# Designing a nanobody against a DjlA N-terminal domain protein

The target is a co-chaperone DjlA N-terminal domain-containing protein from *Pseudochryseolinea flava*, possibly just one domain of it.

Target sequence: MSIVMDLMKIFKTDTEGIRRSHVKNLVTVAMADGEVDRDEWSLLVTIAKRLGVSEDEITTIRNNPDGVQFVPPKKYEDRVQQLQDLVSVMTIDSLINLRELELCKKISLRLDILPQMVDEILERNFSRT

Starting nanobody (VHH): EVQLVESGGGLVQPGGSLRLSCAASGRTSGIIASGWFRQAPGKGRELVASISGSGGSTYYPDSVEGRFTISRDNAKRMVYLQMNSLRAEDTAVYYCAADVRLGGGILLPYWGQGTQVTVSS

Folding the sequences together gives this model.
């Protein structure tokens, strides 16, 4: 019981921090130019809800992003998925904002992903249209 | 699988130049991007240059821009880092890395073992 509860506590804490960190990064990209597109926000909310982050918590993060610590996932494939989500929000209207692009590349470096992965994801996203 | 092997590290005087090489072997056709990272004692690992698998795109942080140049020769499966105007703060272990797409859409990072660069008078 104690060992199982300790392991669950560790995994839950890591998962919660990772989820909040990802939502903060999504909000940061979506708000890069000071305005939030309705389609960007709707996609962001959809992604956050799949992670178990409520709209109220998203609003709290939006109002105080500095209160959220950067916590990357341990697995590389999970870090790549976060980057894919960021690019999806950036490109939902098929327009590429240079400031959002630079933010995605800065975030990729914090995820230990080479910034050219952002370009790879962009190319694949546009190839599907 | 991809294997990465660095070479060309060593001792150099401030203001000097050094060229690092990274030889890739194995299934290298899936390389999305390659890069050079460095890590000084007691510090985190930081990117100093990266290049796309095609060679068409490069990235440098401000700390090395204008002094370091990354290039690749895909026929030889080589990535190079030309380091000019070296400073004491460039002293670190330099690692070659690659982000690779494998079969089934699997993405994996690969790292070399590192090569020491020491800039000292």
């Amino acid at each position: 019981m104690s060992i199982v509860m300790d392991l669950m506590k560790i995994f839950k804490t890591d998962t919660e921090g990772i989820r909040r960190s990802h939502v903060k990064n999504l909000v940061t990209v979506a708000m890069a130019d000071g305005e939030v597109d309705r389609d960007e926000w709707s996609l962001l909310v959809t992604i956050a809800k799949r992670l178990g982050v409520s709209e109220d918590e998203i609003t709290t993060i939006r109002n105080n992003p500095d209160g959220v610590q950067f916590v990357p996932p341990k697995k590389y494939e999970d870090r790549v998925q976060q980057l894919q989500d960021l690019v999806s929000v950036m490109t939902i209207d098929s327009l590429i904002n240079l400031r959002e692009l630079e933010l995605c590349k800065k975030i990729s470096l914090r995820l230990d992903i080479l910034p050219q992965m952002v370009d790879e994801i962009l190319e694949r996203n546009f190839s599907r249209t | 699988e991809v294997q990465l092997v660095e070479s060309g590290g060593g001792l150099v005087q401030p203001g000097g130049s050094l060229r690092l090489s990274c030889a890739a072997s194995g299934r290298t056709s899936g390389i999305i991007a390659s890069g050079w990272f460095r890590q000084a004692p007691g510090k985190g690992r930081e990117l100093v240059a990266s290049i796309s698998g095609s060679g068409g795109s490069t990235y440098y942080p401000d700390s090395v821009e204008g002094r370091f140049t990354i290039s690749r020769d895909n026929a030889k499966r080589m990535v190079y880092l030309q380091m000019n105007s070296l400073r004491a703060e460039d002293t670190a272990v330099y690692y070659c890395a690659a982000d690779v797409r494998l079969g089934g859409g699997i993405l994996l990072p690969y790292w070399g073992q590192g090569t020491q660069v020491t800039v000292s008078s």

The target site comprises helix residues Y76, V80, Q84, L109, P115, Q116, M117, E120 and R124, plus loop residues D112, I113 and L114. Numbering runs sequentially along each chain, without an antibody scheme.

All structures and outcomes here are computed, not measured. Each candidate edits the current lead, the best binder so far.

## Candidate 1

Q: Do S to N at position 52, S to R at 57 and D to N at 99 make a stronger or weaker binder?

A: Much weaker, by prediction. In the starting binder, CDR3's D99 hydrogen-bonds to target Y76 and the L114 backbone. Losing its charge may upset those bonds, but no reliable pose emerges to separate the three edits.

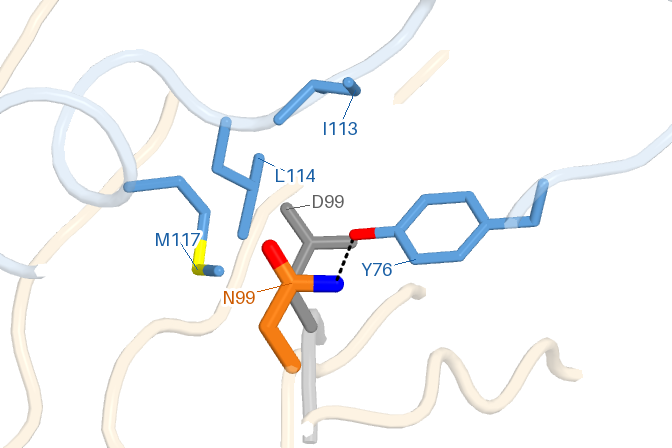
D to N at position 99 near target Y76 and L114, with the old side chain gray, the new orange and target residues blue. Dashes in these pictures mark polar contacts in a single prediction; only those that persist from model to model count as bonds in the text.

## Candidate 2

Q: Do S to D at position 34, I to T at 51 and A to N at 98 help or hurt binding?

A: Neither, as modelled, so the current lead stays. Before and after, these positions only graze target L114 or Q116, which may explain why they accept more polar side chains.

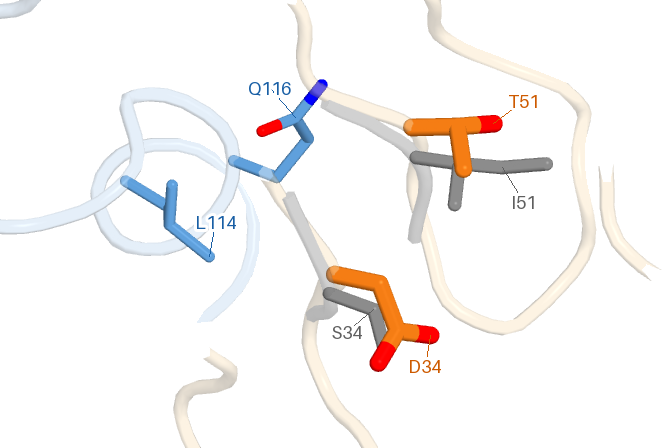
S to D at position 34 and I to T at 51, near target L114 and Q116.

## Candidate 3

Q: Better, worse or tie: S to A at position 52, R to A at 101 and P to Y at 109?

A: Predicted worse. Binder Y109 gains a hydrogen bond to the target's D112 backbone, but A101 cannot keep the salt bridge to target E120. Binder D99 also loses its bonds to target Y76 and L114. These losses plausibly outweigh the gains.

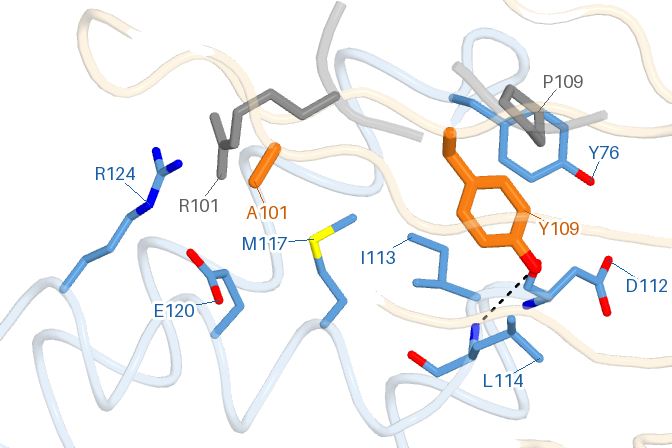
P to Y at position 109 and R to A at 101, with target Y76, D112 and E120.

## Candidate 4

Q: Is binding stronger or weaker with A to I at positions 33 and 98 and D to T at 99?

A: Far weaker in the prediction, with no dependable pose. Binder A33 sits against target L114 and Q116, where isoleucine may not fit, and threonine may not reproduce the hydrogen bonds of binder D99.

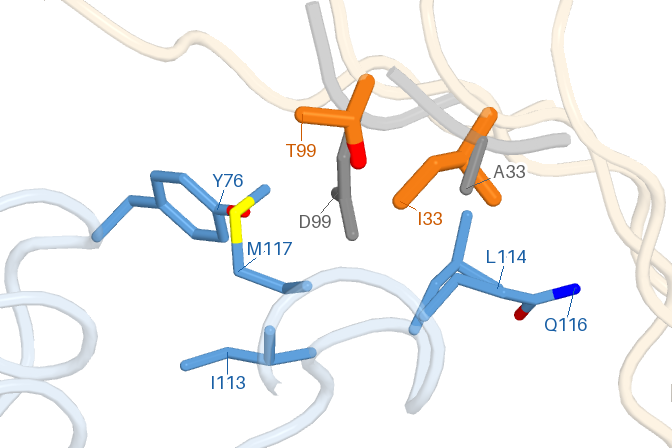
D to T at position 99 and A to I at 33, near target Y76, L114 and Q116.

## Candidate 5

Q: Do S to D at position 57, L to Q at 107 and P to R at 109 help or hurt?

A: They are predicted to hurt greatly. Binder R109 gains a salt bridge to target D112, but binder D57 lies near the like-charged target D119. Polar Q107 in the binder loses target V80, and binder D99 loses its backbone partner, target L114.

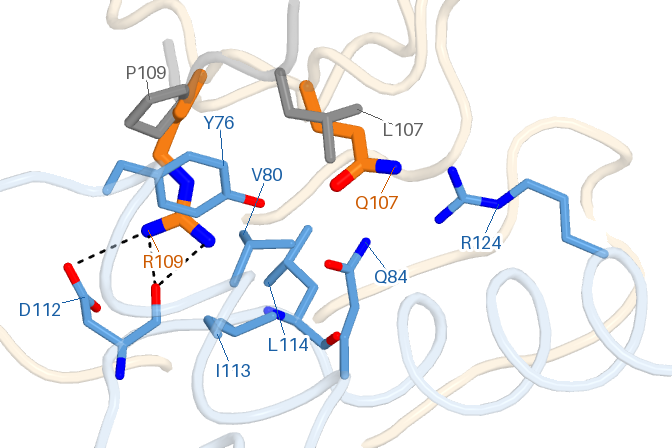
L to Q at position 107 and P to R at 109, with target Y76, V80 and D112.

## Candidate 6

Q: Better, worse or tie: S to T at position 34, Y to S at 59 and L to F at 107?

A: Predicted better, and all three edits carry forward. Binder F107 keeps leucine's contacts with target V80 and M117, and its ring may cover this hydrophobic patch more fully. Binder S59 gives up packing against target L109 and P115, while binder T34 stays peripheral, so contacts alone do not explain the gain.

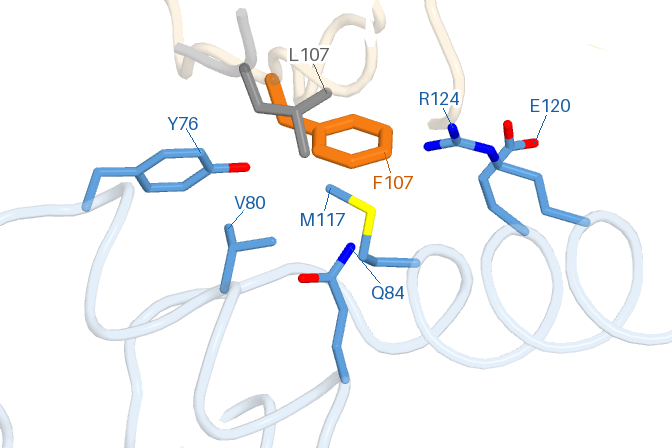
L to F at position 107, near target V80 and M117.

## Candidate 7

Q: Do G to A at position 35, T to Y at 58 and P to V at 109 strengthen or weaken binding?

A: They weaken predicted binding sharply, leaving no trustworthy pose. In the current lead, G35 and T58 only skim the target, while P109 rests against target Y76. Added bulk or altered loop shape could be responsible.

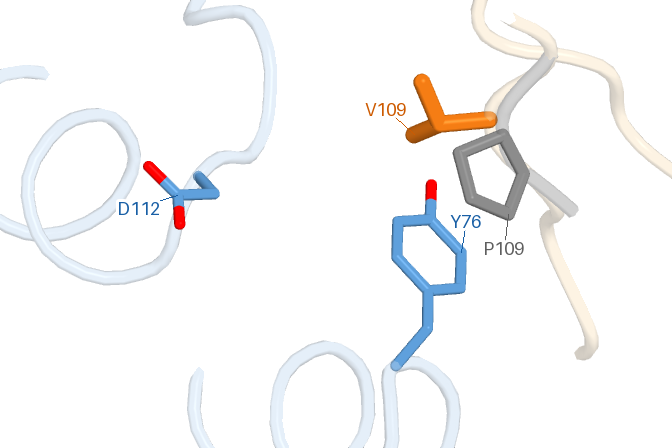
P to V at position 109, laid onto the earlier pose beside target Y76 and D112.

## Candidate 8

Q: Do S to G at position 57, S to V at 59 and P to G at 109 help or hurt?

A: They help, by prediction, and this becomes the current lead. CDR2's V59 brings a nonpolar side chain against target P115, and binder W111 now meets target D112. The glycines give up a hydrogen bond to target Q116 and packing against target Y76, but may let the loops settle differently. No single edit can take the credit.

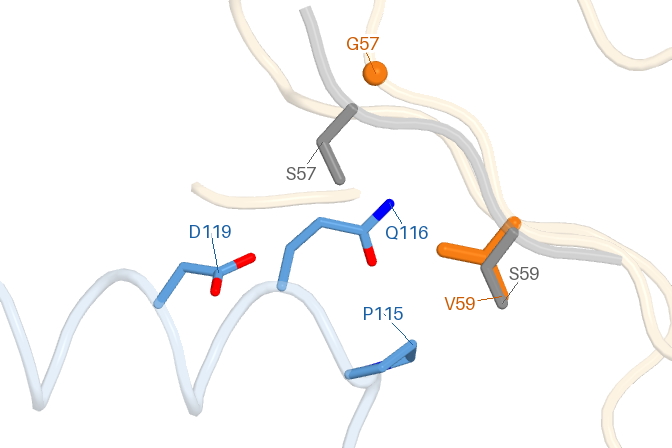
S to V at position 59 and S to G at 57, near target P115 and Q116.

## Candidate 9

Q: Better, worse or tie: I to Y at position 32, I to V at 51 and G to A at 57?

A: Far worse, as computed. CDR1's Y32 keeps isoleucine's contacts with target Q116, M117 and E120, and the other edits stay marginal. However, binder D99 loses packing against target Y76 and M117, suggesting that the ring shifts the nearby fit.

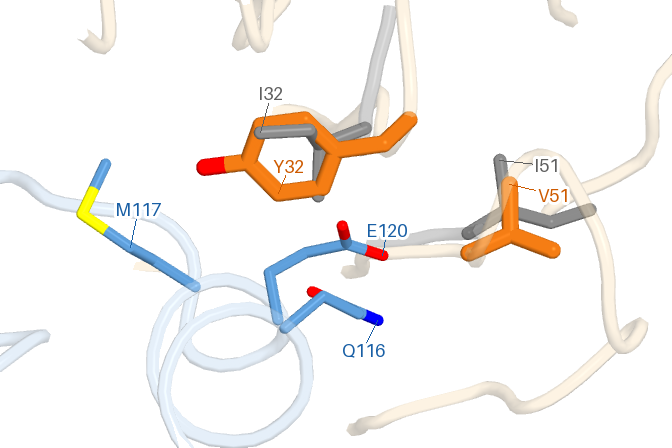
I to Y at position 32 and I to V at 51, with target Q116, M117 and E120.

## Candidate 10

Q: Is binding stronger or weaker with S to N at position 52, R to S at 101 and F to Q at 107?

A: Much weaker, as modelled. Binder S101 replaces the salt bridge to target E120 with a hydrogen bond. Binder Q107 bonds to target Q84 but loses the ring's contacts with target E120 and R124. New hydrogen bonds may repay little, since polar groups must shed water to form them.

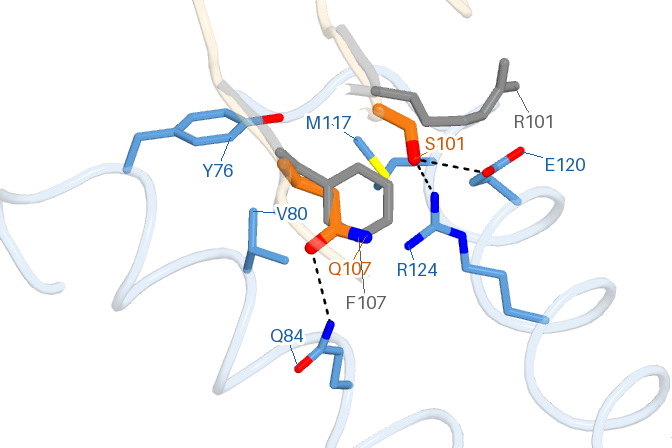
F to Q at position 107 and R to S at 101, with target Q84, M117 and E120.

## Candidate 11

Q: Do A to F at position 33, G to F at 57 and D to T at 99 help or hurt?

A: They hurt predicted binding badly. Both rings find contacts around target Q116, but binder position 33 leaves target L114, and binder T99 makes neither of aspartate's hydrogen bonds. Extra packing apparently cannot compensate.

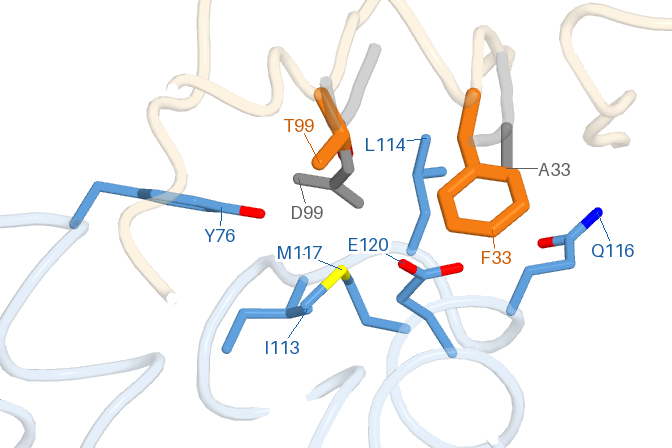
D to T at position 99 and A to F at 33, near target Y76, L114 and Q116.

## Candidate 12

Q: Better, worse or tie: I to H at position 51, A to V at 97 and D to E at 99?

A: Worse in the prediction. Binder E99 keeps both hydrogen bonds, and binder V97 reaches target L114. Yet binder A33 loses target L114 and Q116, perhaps because the longer acid or the valine nudges CDR1 away.

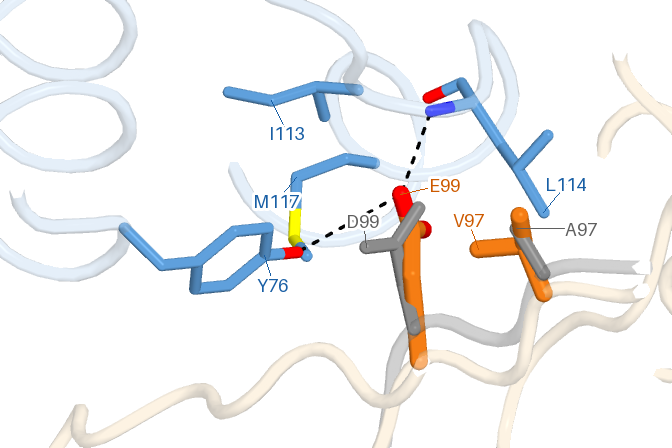
D to E at position 99 and A to V at 97, near target Y76 and L114.

## Candidate 13

Q: Do S to R at position 50, I to L at 51 and G to V at 104 make a stronger or weaker binder?

A: Far weaker by prediction, with no convincing pose. The current lead's small S50 hydrogen-bonds to target Q116, and arginine may overcrowd that spot. The other two positions start with little target contact.

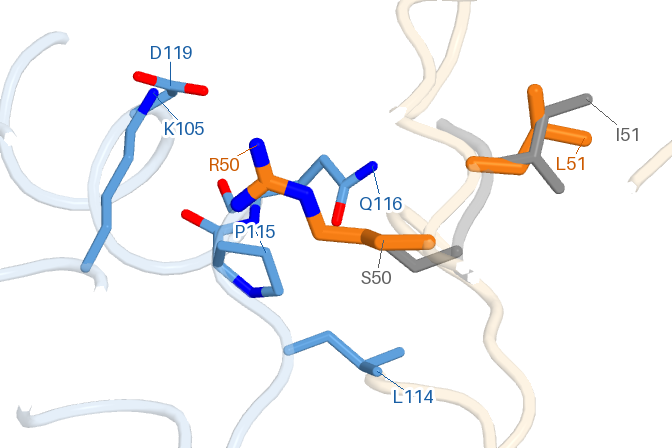
S to R at position 50 and I to L at 51, laid onto the earlier pose near target L114, P115 and Q116.

## Candidate 14

Q: Do I to Y at position 32, S to G at 52 and D to Y at 99 help or hurt?

A: They are expected to hurt severely, and the binder cannot be placed reliably. Binder I32 and D99 both lie against target M117, so two rings could crowd it while removing the acid's hydrogen bonds.

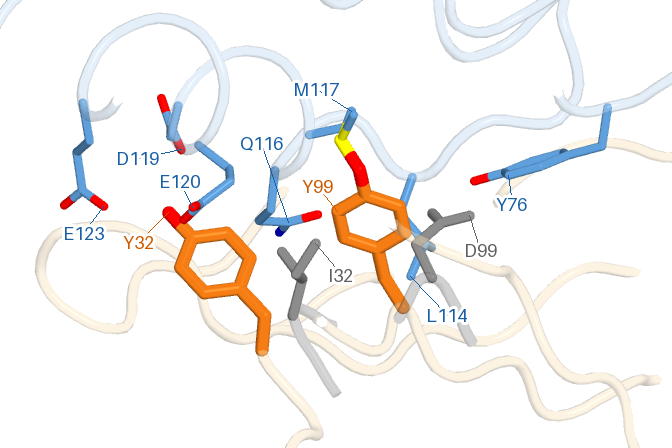
D to Y at position 99 and I to Y at 32, with target Y76, L114 and M117.

## Candidate 15

Q: Better, worse or tie: G to E at position 57, R to M at 101 and L to F at 108?

A: A predicted tie, so the current lead stays. Binder M101 trades the salt bridge for packing against target E120 and R124, suggesting that its charge is dispensable. Binder E57 nears the like-charged target D119 without an evident net cost, and binder position 108 still only brushes target Y76.

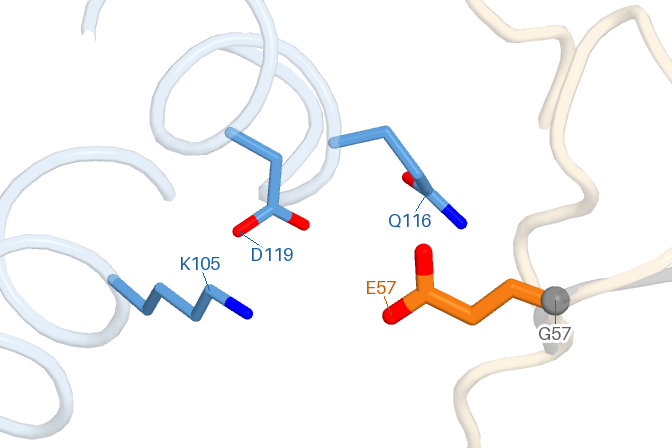
G to E at position 57, near target K105, Q116 and D119.

## Candidate 16

Q: Is binding stronger or weaker with S to N at position 50, R to F at 101 and G to T at 109?

A: Much weaker, as computed, and the pose changes. Binder N50 bonds to the target backbone at D112 and L114, binder T109 takes over target Q116, and binder F101 finds no consistent partner. These bonds belong to a different arrangement, so they do not simply add to the old interface.

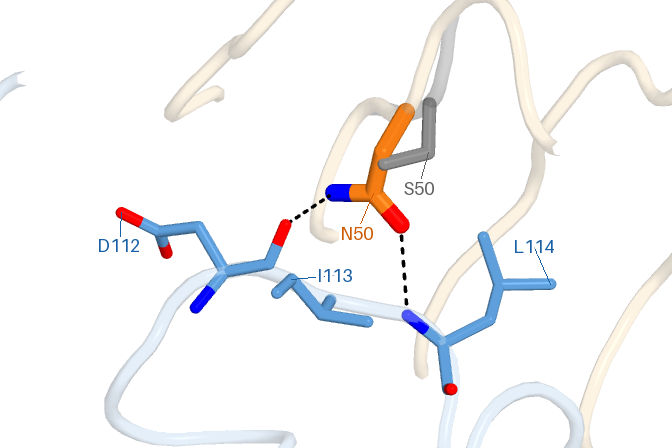
S to N at position 50 near target D112, I113 and L114, with the old binder laid onto the new pose.

## Candidate 17

Q: Do I to W at position 32, S to E at 52 and D to Q at 99 help or hurt?

A: They hurt greatly in the prediction, and no credible pose results. Tryptophan may be too large for isoleucine's place against target Q116, M117 and E120, while neutral glutamine may bond less well to target Y76 and L114.

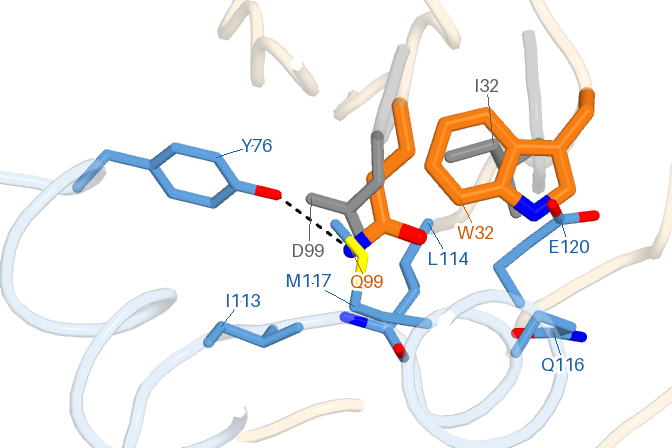
D to Q at position 99 and I to W at 32, with target Y76, L114 and M117.

## Candidate 18

Q: Better, worse or tie: F to L at position 107, L to F at 108 and G to F at 109?

A: Predicted far worse. Binder L107 keeps target M117 but loses E120 and R124. Binder F109 leans on target Y76, while framework residues F37 and R45 lose their packing and salt bridge with target D112. Bulk at position 109 may hold the framework away.

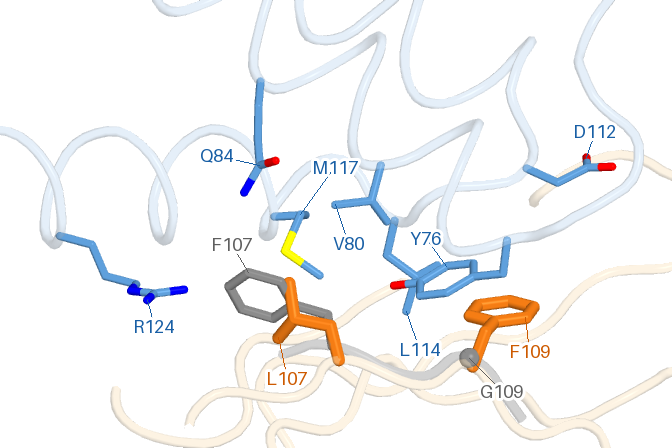
F to L at position 107 and G to F at 109, with target Y76, D112, M117 and R124.

## The final design

Candidate 8 is the best overall, with a confidently modelled interface and better predicted binding than the start. It carries S to T at position 34, S to G at 57, Y to V at 59, L to F at 107 and P to G at 109.

Final sequence: EVQLVESGGGLVQPGGSLRLSCAASGRTSGIIATGWFRQAPGKGRELVASISGSGGGTVYPDSVEGRFTISRDNAKRMVYLQMNSLRAEDTAVYYCAADVRLGGGIFLGYWGQGTQVTVSS

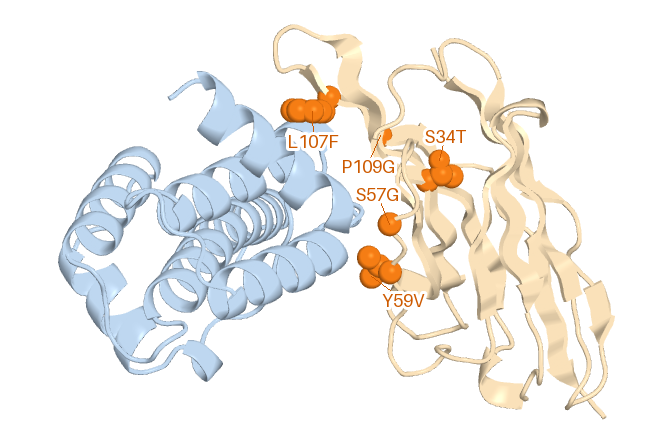
The final complex, with the target pale blue, the binder pale orange and side chains that differ from the start as orange spheres.

## What this target wants

Because edits come in groups, preferences at single positions are inferences. The predictions favor a short acid at binder position 99, bonding to target Y76 and the L114 backbone. Every candidate replacing it does worse, the one with glutamate least so. Around it, they favor aliphatic I32, tiny A33 and small, polar S50 against the target's L114 to E120 stretch.

They also favor aromatic F107 against target M117, E120 and R124, compact V59 against target P115, and a long, flexible arginine or methionine at binder position 101 beside target E120. Glycine at binder position 109 may leave room for framework F37, R45 and W111 to meet target D112.

The predictions argue against enlarging binder positions 32, 33 and 50, putting bulk at 109, or placing glutamine at 107. New contacts seldom pay when they disturb the fit around target L114.